This site on an acid phosphatase from a flowering plant (Mesangiospermae) poses a mixed chemical problem. Aromatic side chains lie beside a cluster of acidic ones, so a binder must cover a greasy surface while accommodating charges that are costly to take out of water.

Target sequence: MGRTWVFDVDETSLFNLPYFAKHGFGAEIFNPTLFYEWVDSAKGPALPATLMLYRKVISLGFKVVFLTGRTEAHRKGTEANLKWAGYPTWERLILRGASDSKSTAIAYKSNERKKLEEKYGYRIHGNIGDEWSDIIGTNIGNRTFKLPDPMYYVG

Starting binder, a helical miniprotein of 76 residues: MKEEVREFVREAIKNKNYSALMREMIKLLKAGDKELSEVFLEEAEKTEEESGDDGPHGDFLYIMIKFLRRLFEFLQ

Predicted structure:
């Protein structure tokens, strides 16, 4: 039986603040090449509170699933970043595929959480994210956390 | 004012004017206007989903909107 915690990546497990700060918080014209270099650099720092939670749930024997709106094209960079930032292991890293490009973030994440429980047989014990798509919808687990507020109950 | 904010967001995303999006959101956050900030973010999220852009502009818009929502929630 796979008891799991589901973690969002961007602005939950990893910060993108260094990119925005380096590029003037909107003062610079967007440069796709520089943006992809940032994503692929794997230098996004961990949020300390999330890293502490990750270590705690691993120590308690839970499996960790990362569920992100990043696309499959960025899998290698995302994996490298998670490891570099202090998240060395996970049960699954779920990225957005081409078939998911038309879905809302809520629908995409709800569908993937449903697959975890119904198709793959995991039991979602906790869910942590920084937006409503991570905490509203179906299959959100027994506990849901929204940073910086560490606890919400969803029924 | 709410529809004016929604129209601004849709137009800025259509024109790939990310600096205007960032500046206006920061302006709303500094004003403490929670209601208009939420309207801004909801429209940005909806417009991003509707765009269907899988290229670098779509990837960036996704991350930028999550950054802005996180900033809004941090200030609550």
């Amino acid at each position: 039986m796979g008891r799991t915690w589901v973690f969002d990546v961007d602005e939950t497990s990893l910060f993108n603040l260094p990119y925005f700060a380096k590029h003037g918080f909107g003062a610079e014209i967007f440069n796709p090449t520089l943006f992809y270099e940032w994503v692929d650099s794997a230098k996004g720092p961990a949020l300390p509170a999330t890293l502490m939670l990750y270590r705690k749930v691993i120590s308690l024997g839970f499996k960790v699933v990362f569920l992100t709106g990043r696309t499959e094209a960025h899998r290698k960079g995302t994996e490298a970043n998670l490891k570099w930032a202090g998240y060395p292991t996970w049960e699954r890293l779920i990225l957005r595929g081409a078939s998911d490009s038309k879905s809302t973030a809520i629908a995409y994440k709800s569908n993937e959480r449903k697959k975890l429980e119904e198709k793959y047989g995991y039991r979602i014990h906790g869910n942590i994210g920084d937006e409503w798509s991570d905490i509203i919808g179906t299959n959100i687990g027994n506990r849901t956390f929204k940073l910086p507020d560490p606890m919400y109950y969803v029924g | 004012m709410k529809e004016e904010v929604r129209e601004f967001v849709r137009e800025a995303i259509k024109n790939k004017n990310y600096s205007a999006l960032m500046r206006e959101m920061i302006k709303l956050l500094k004003a403490g206007d929670k209601e208009l900030s939420e309207v801004f973010l909801e429209e940005a999220e909806k417009t991003e989903e509707e765009s269907g852009d899988d290229g670098p502009h779509g990837d960036f818009l996704y991350i930028m909107i999550k950054f802005l929502r996180r900033l809004f929630e941090f200030l609550q």

All structures and outcomes here are computed predictions, with no experimental confirmation. Each design is built on the best one so far, called the reference, and compared with it. Residues belong to the binder unless assigned to the target.

## Design 1

Should phenylalanine in place of both Tyr18 and Met22, with isoleucine in place of Leu29, count as a gain-of-binding variant? No, the predicted effect is neutral, and the reference stays. On helix 2, Phe18 still rests on target Phe30, and Phe22 on target Phe20, Phe25 and Gly26. Position 29 has no lasting contact either way.

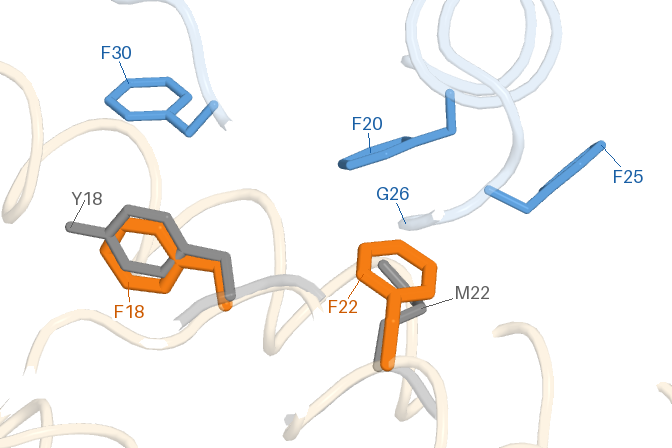
Phenylalanines in place of Tyr18 and Met22 (old side chains gray, new orange), with target Phe20, Phe25, Gly26 and Phe30 (blue). Only one of the repeated predictions is pictured each time, with dashes for its possible hydrogen bonds; the description keeps to bonds found in a majority of the models.

## Design 2

Does tyrosine in place of Phe74 leave binding intact? Yes, predicted binding is essentially untouched. This helix 4 position, previously without a steady partner, now meets target Pro150, but to no evident benefit, so phenylalanine stays.

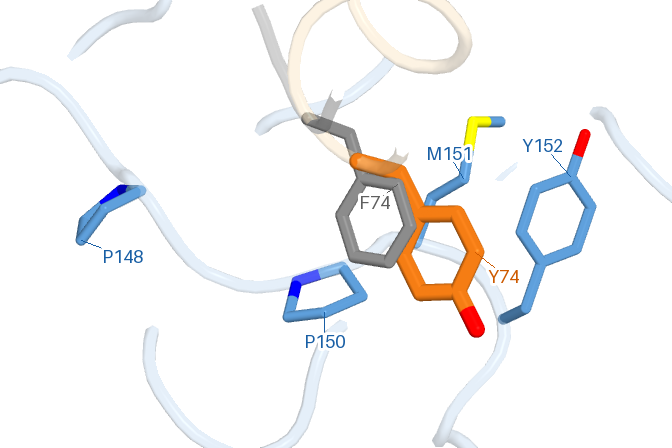
Tyrosine in place of Phe74, near target Pro150 and Tyr152.

## Design 3

Assume alanine in place of Met22, aspartate in place of Glu49 and lysine in place of Arg70. Is binding predicted to drop? No, it is predicted to stay level, and none is kept.

Ala22 loses target Phe20 and Phe25, while Asp49 (helix 3) and Lys70 (helix 4) gain hydrogen bonds to the target backbone at Ala105 and Glu11, respectively. Losses and gains may cancel.

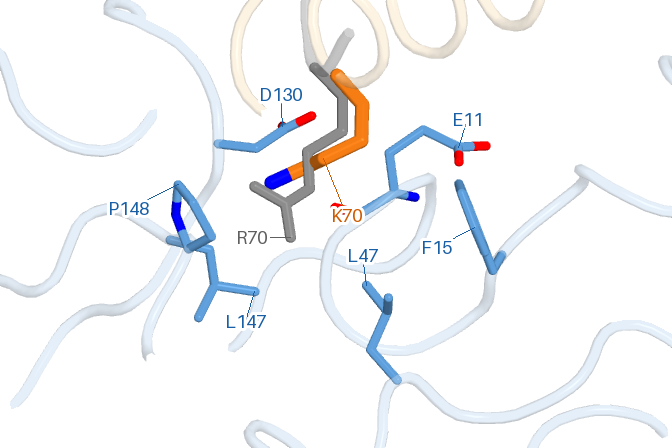
Lysine in place of Arg70, near target Glu11 and Phe15.

## Design 4

With tyrosine in place of Phe60, isoleucine in place of Tyr62 and arginine in place of Ile63, is predicted binding better or worse? Worse, and the binder cannot be placed reliably.

On the reference's helix 4, Phe60 nestles among target Tyr19, Phe20, Phe30 and Phe35, Ile63 shares two of those rings, and Tyr62 hydrogen-bonds to the backbone of target Gly69. Adding polar groups among the rings is plausibly costly.

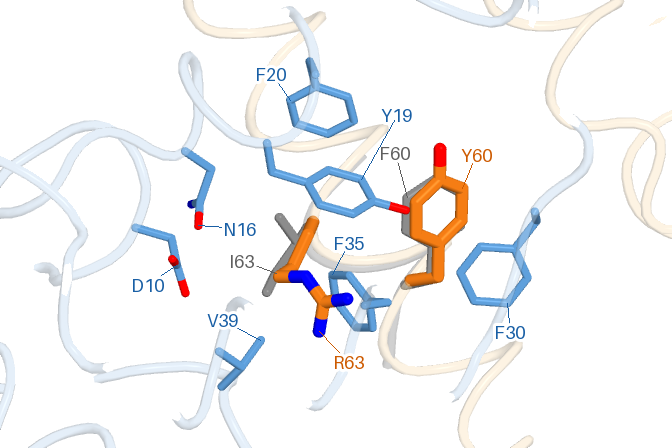
Tyrosine in place of Phe60 and arginine in place of Ile63, laid onto the reference pose near target Phe20 and Phe35.

## Design 5

What is the expected affinity change with aspartate in place of Glu45? An increase, making this the new reference. Glu45, on helix 3, lies near the similarly negative target Glu131. Aspartate is one carbon shorter and makes no lasting contact, so it probably eases repulsion.

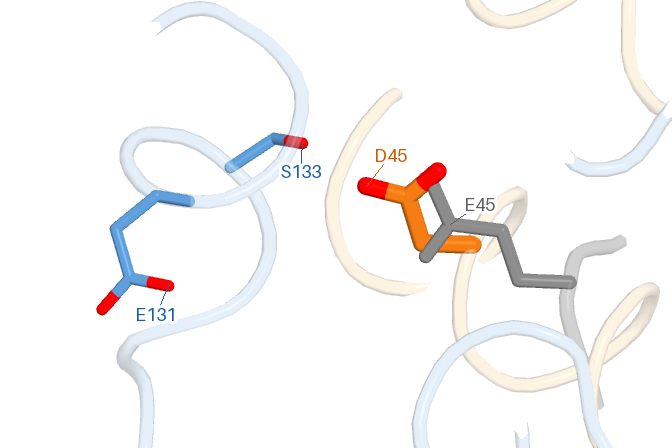
Aspartate in place of Glu45, with target Glu131 and Ser133.

## Design 6

Is leucine in place of Asp59, with methionine in place of Phe60 and asparagine in place of Arg70, an improvement or a regression? A large predicted regression.

No dependable pose emerges. In the current reference, Asp59 hydrogen-bonds to target Tyr36, Phe60 fills the aromatic patch, and Arg70 bonds to the backbone of target Glu11. Disturbing any of these helix 4 contacts could be responsible.

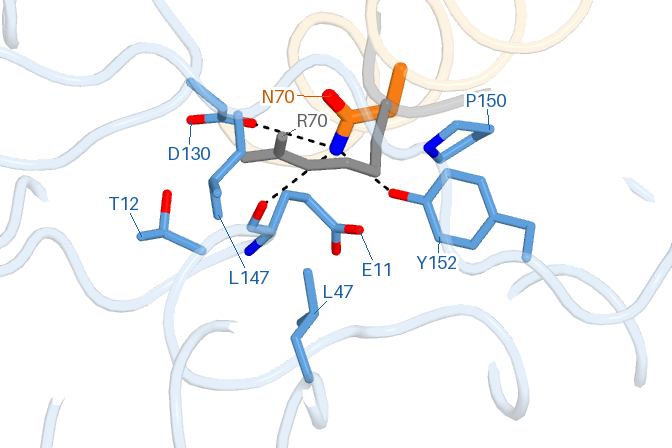
Asparagine in place of Arg70, with target Glu11 and Tyr152.

## Design 7

Should asparagine in place of Asp59, histidine in place of Phe60 and tyrosine in place of Lys66 be considered a gain-of-binding combination? No, it is predicted to lose binding heavily.

Lys66, on helix 4, forms salt bridges with target Asp8 and Asp130 that neutral tyrosine cannot reproduce. Histidine is also more polar than phenylalanine. With the new pose uncertain, both explanations are tentative.

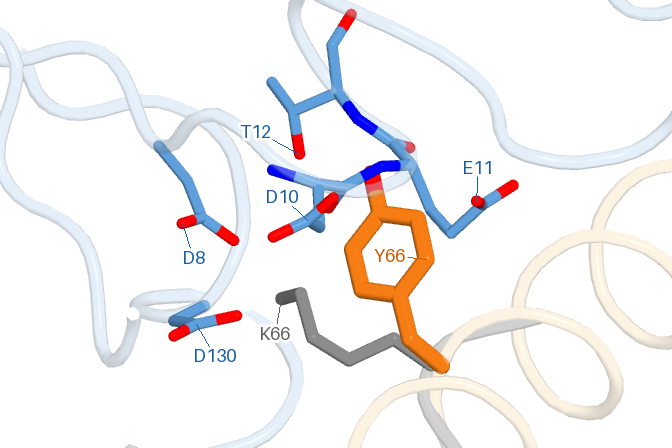
Tyrosine in place of Lys66, laid onto the reference pose near target Asp8 and Asp130.

## Design 8

Do tyrosine in place of Asp45, histidine in place of Asp59 and arginine in place of Phe67 leave binding intact? No, they severely impair predicted binding and leave the pose unsettled.

Phe67, on helix 4, lies against target Glu11, Leu17, Phe20 and Phe25. This mostly greasy setting probably suits arginine poorly, though the other mutations may contribute.

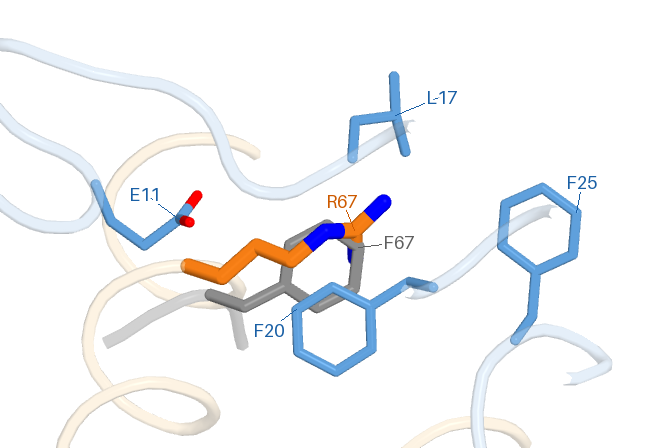
Arginine in place of Phe67, with target Leu17, Phe20 and Phe25.

## Design 9

Assume asparagine in place of both Ser19 and Ile63, and phenylalanine in place of Met64. Is binding predicted to drop? Yes, sharply, with no trustworthy pose.

In the reference, Ser19 on helix 2 touches target Gly26, while Ile63 and Met64 both press against target Phe20. Polarity at 63 or extra bulk at 64 could spoil that fit.

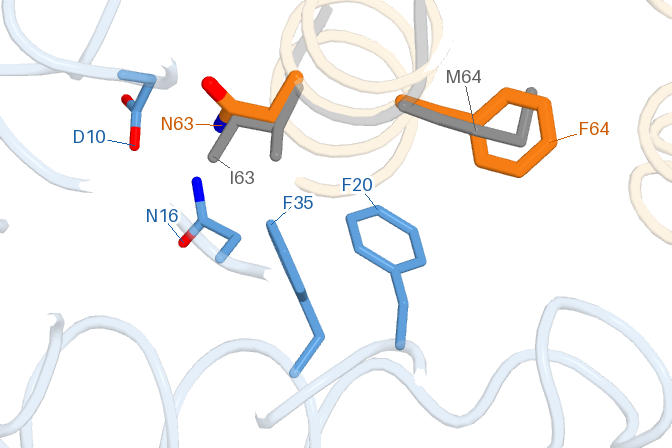
Asparagine in place of Ile63 and phenylalanine in place of Met64, laid onto the reference pose near target Phe20 and Phe35.

## Design 10

Does valine in place of Phe67 leave the binder binding better or worse than the reference? Worse, by prediction, and its placement becomes uncertain. Valine is hydrophobic but probably too short to span target Leu17, Phe20 and Phe25 as the ring does. This lone mutation shows that position 67 matters in itself.

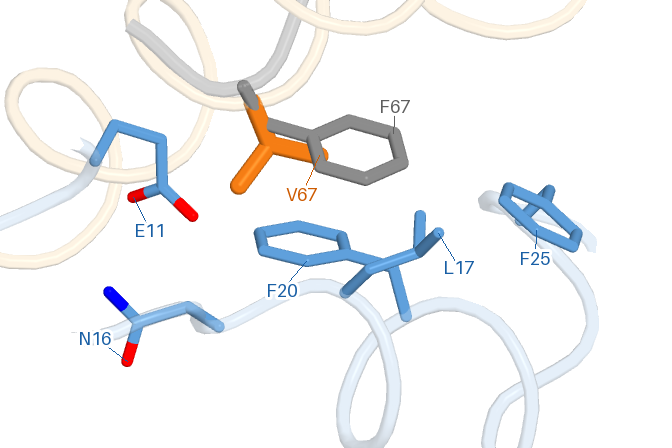
Valine in place of Phe67, with target Leu17, Phe20 and Phe25.

## Design 11

What affinity change is expected from tyrosine in place of Glu48, glycine in place of Asp54 and tyrosine in place of His57? A large increase, and all three enter the reference.

On helix 3, Tyr48 hydrogen-bonds to the backbone of target Ala105, which glutamate only grazes. On helix 4, Tyr57 keeps target Phe30 and adds target Pro32, while Gly54 may let its loop bend more freely. The pose also shifts, giving Asp59 a salt bridge with target Arg96 and drawing Pro56 off target Pro32 and Tyr36. No single mutation can take the credit.

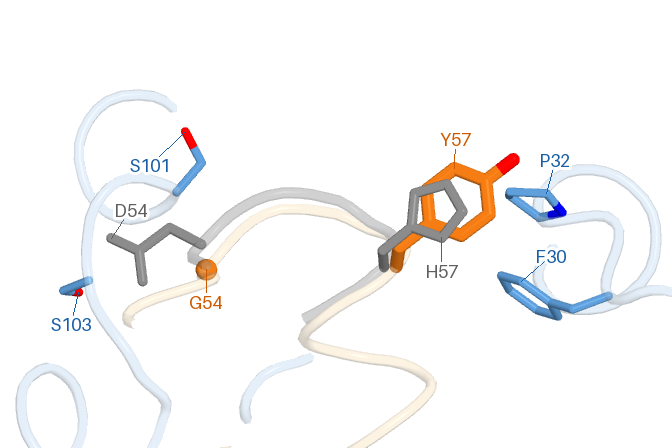
Glycine in place of Asp54 and tyrosine in place of His57, with the old binder laid onto the new pose near target Phe30, Pro32 and Ser101.

## Design 12

Is isoleucine in place of Met25, with lysine in place of Gly32 and aspartate in place of Pro56, an improvement or a regression? A predicted regression.

Asp56, on helix 4, meets target Pro32 and hydrogen-bonds to target Tyr36, which proline merely brushes. However, Tyr57 loses target Pro32, and Lys66 loses a hydrogen bond to target Thr12. Positions 25 (helix 2) and 32 (a loop) stay off the interface.

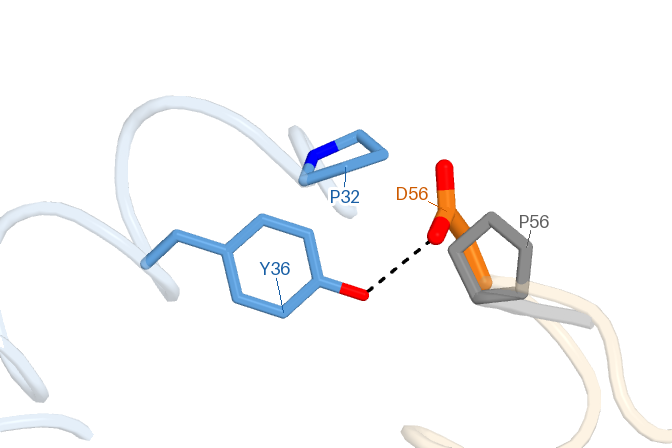
Aspartate in place of Pro56, with target Pro32 and Tyr36.

## Design 13

Should valine in place of Ile13, again with lysine in place of Gly32 and aspartate in place of Pro56, count as a gain-of-binding variant? Yes, it gains predicted binding and becomes the reference.

Asp56 makes the same contacts as in design 12, and Gly54 and Gly55 gain backbone hydrogen bonds with target Lys102 and Ser101. The two designs differ only at positions 13 (helix 1) and 25. Neither steadily touches the target, so their contacts do not explain the reversal.

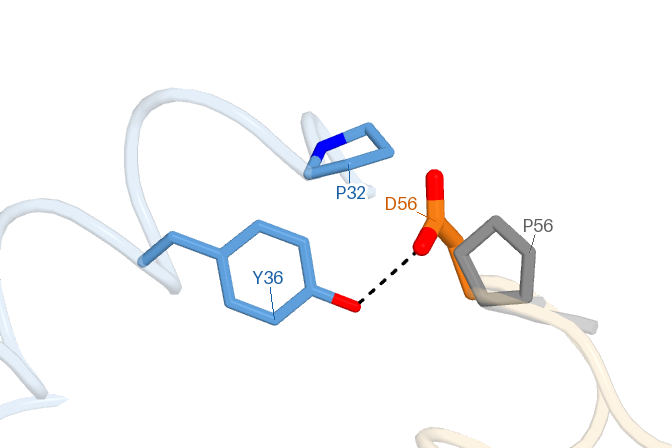
Aspartate in place of Pro56, beside target Pro32 and Tyr36.

## Design 14

Does glutamate in place of Asp45 leave binding intact? No, it impairs predicted binding. Asp45 by now leans on target Trp132 and hydrogen-bonds to it, whereas glutamate hardly touches it. Their charge is the same, so length seems decisive.

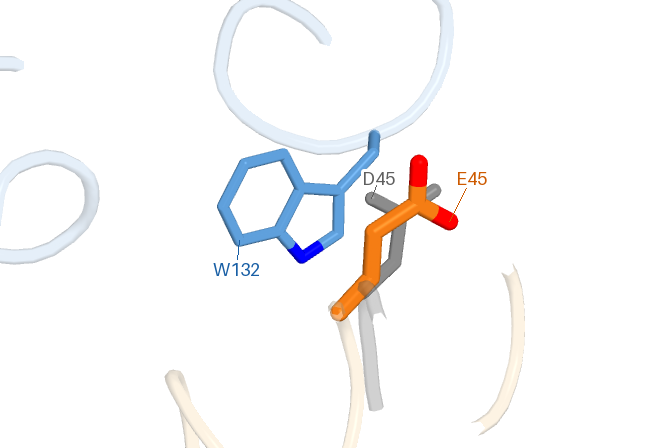
Glutamate in place of Asp45, with target Trp132.

## Design 15

Assume serine in place of Asp53, valine in place of Phe60 and leucine in place of Phe74. Is binding predicted to drop? Yes, steeply.

Val60 touches target Phe30 and Tyr36 but gives up target Tyr19, Phe20 and Phe35. Leu74 trades target Pro150 and Tyr153 for target Phe15, and loop position 53 loses only glancing contacts. Lost aromatic packing is a likely cause.

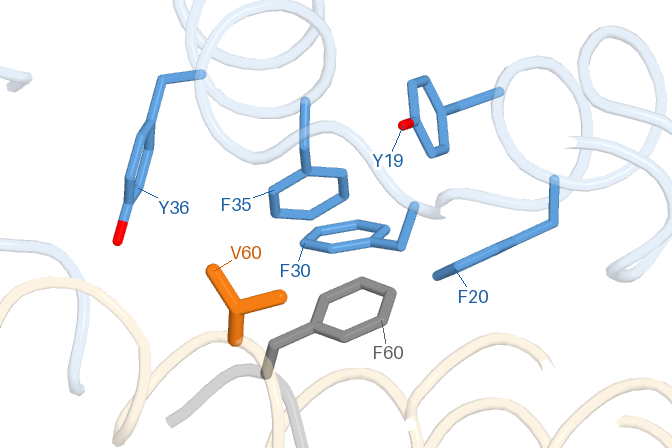
Valine in place of Phe60, with target Tyr19, Phe20, Phe30, Phe35 and Tyr36.

## Design 16

With threonine in place of Asp53, serine in place of Ile65 and leucine in place of Phe67, is predicted binding better or worse? Far worse, with no reliable pose.

Leucine may cover target Phe15, Leu17, Phe20 and Phe25 less well than the ring does. Ile65 has no steady target partner, but serine there could destabilize helix 4.

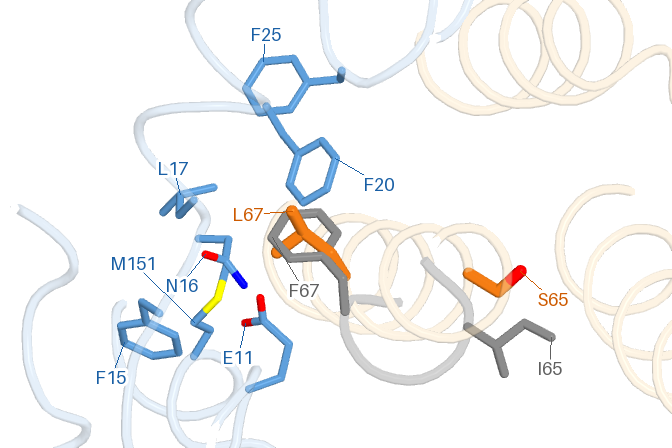
Serine in place of Ile65 and leucine in place of Phe67, with target Phe15, Leu17, Phe20 and Phe25.

## What the target wants

Design 13 is the best overall and is predicted to bind far better than the start. It carries Val13, Lys32, Asp45, Tyr48, Gly54, Asp56 and Tyr57.

Final sequence: MKEEVREFVREAVKNKNYSALMREMIKLLKAKDKELSEVFLEEADKTYEESGDGGDYGDFLYIMIKFLRRLFEFLQ

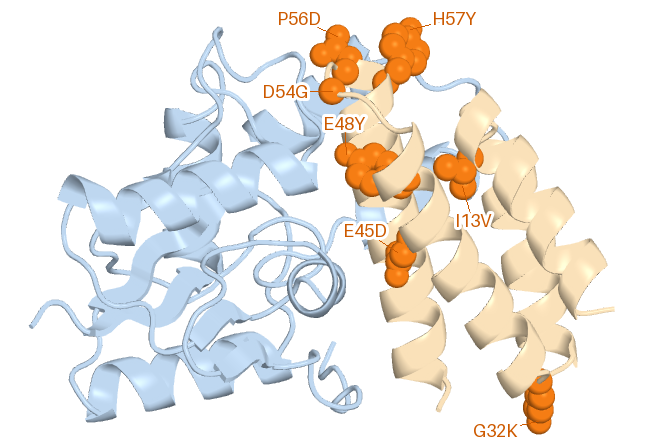
The final complex, with the target pale blue, the binder pale orange and side chains that differ from the start as orange spheres.

The predictions favor an interface carried by helix 4. Phe60, Ile63, Met64 and Phe67 cover the target's aromatic patch, while Lys66, Arg69 and Asp59 pair with target Asp8, Glu131 and Arg96, respectively. Around this core, they favor a short aspartate at 45 and, as a group, tyrosines at 48 and 57 with glycine at 54. Aspartate at 56 adds a hydrogen bond but accompanies both a gain and a loss.

They disfavor glutamate at 45, smaller or charged replacements for Phe67, and combinations that shrink Phe60, make position 60 or 63 more polar, or remove the charge at 59 or 66. Of these positions, only 45 and 67 are tested alone, so the short acid and the large ring there are the best-supported choices.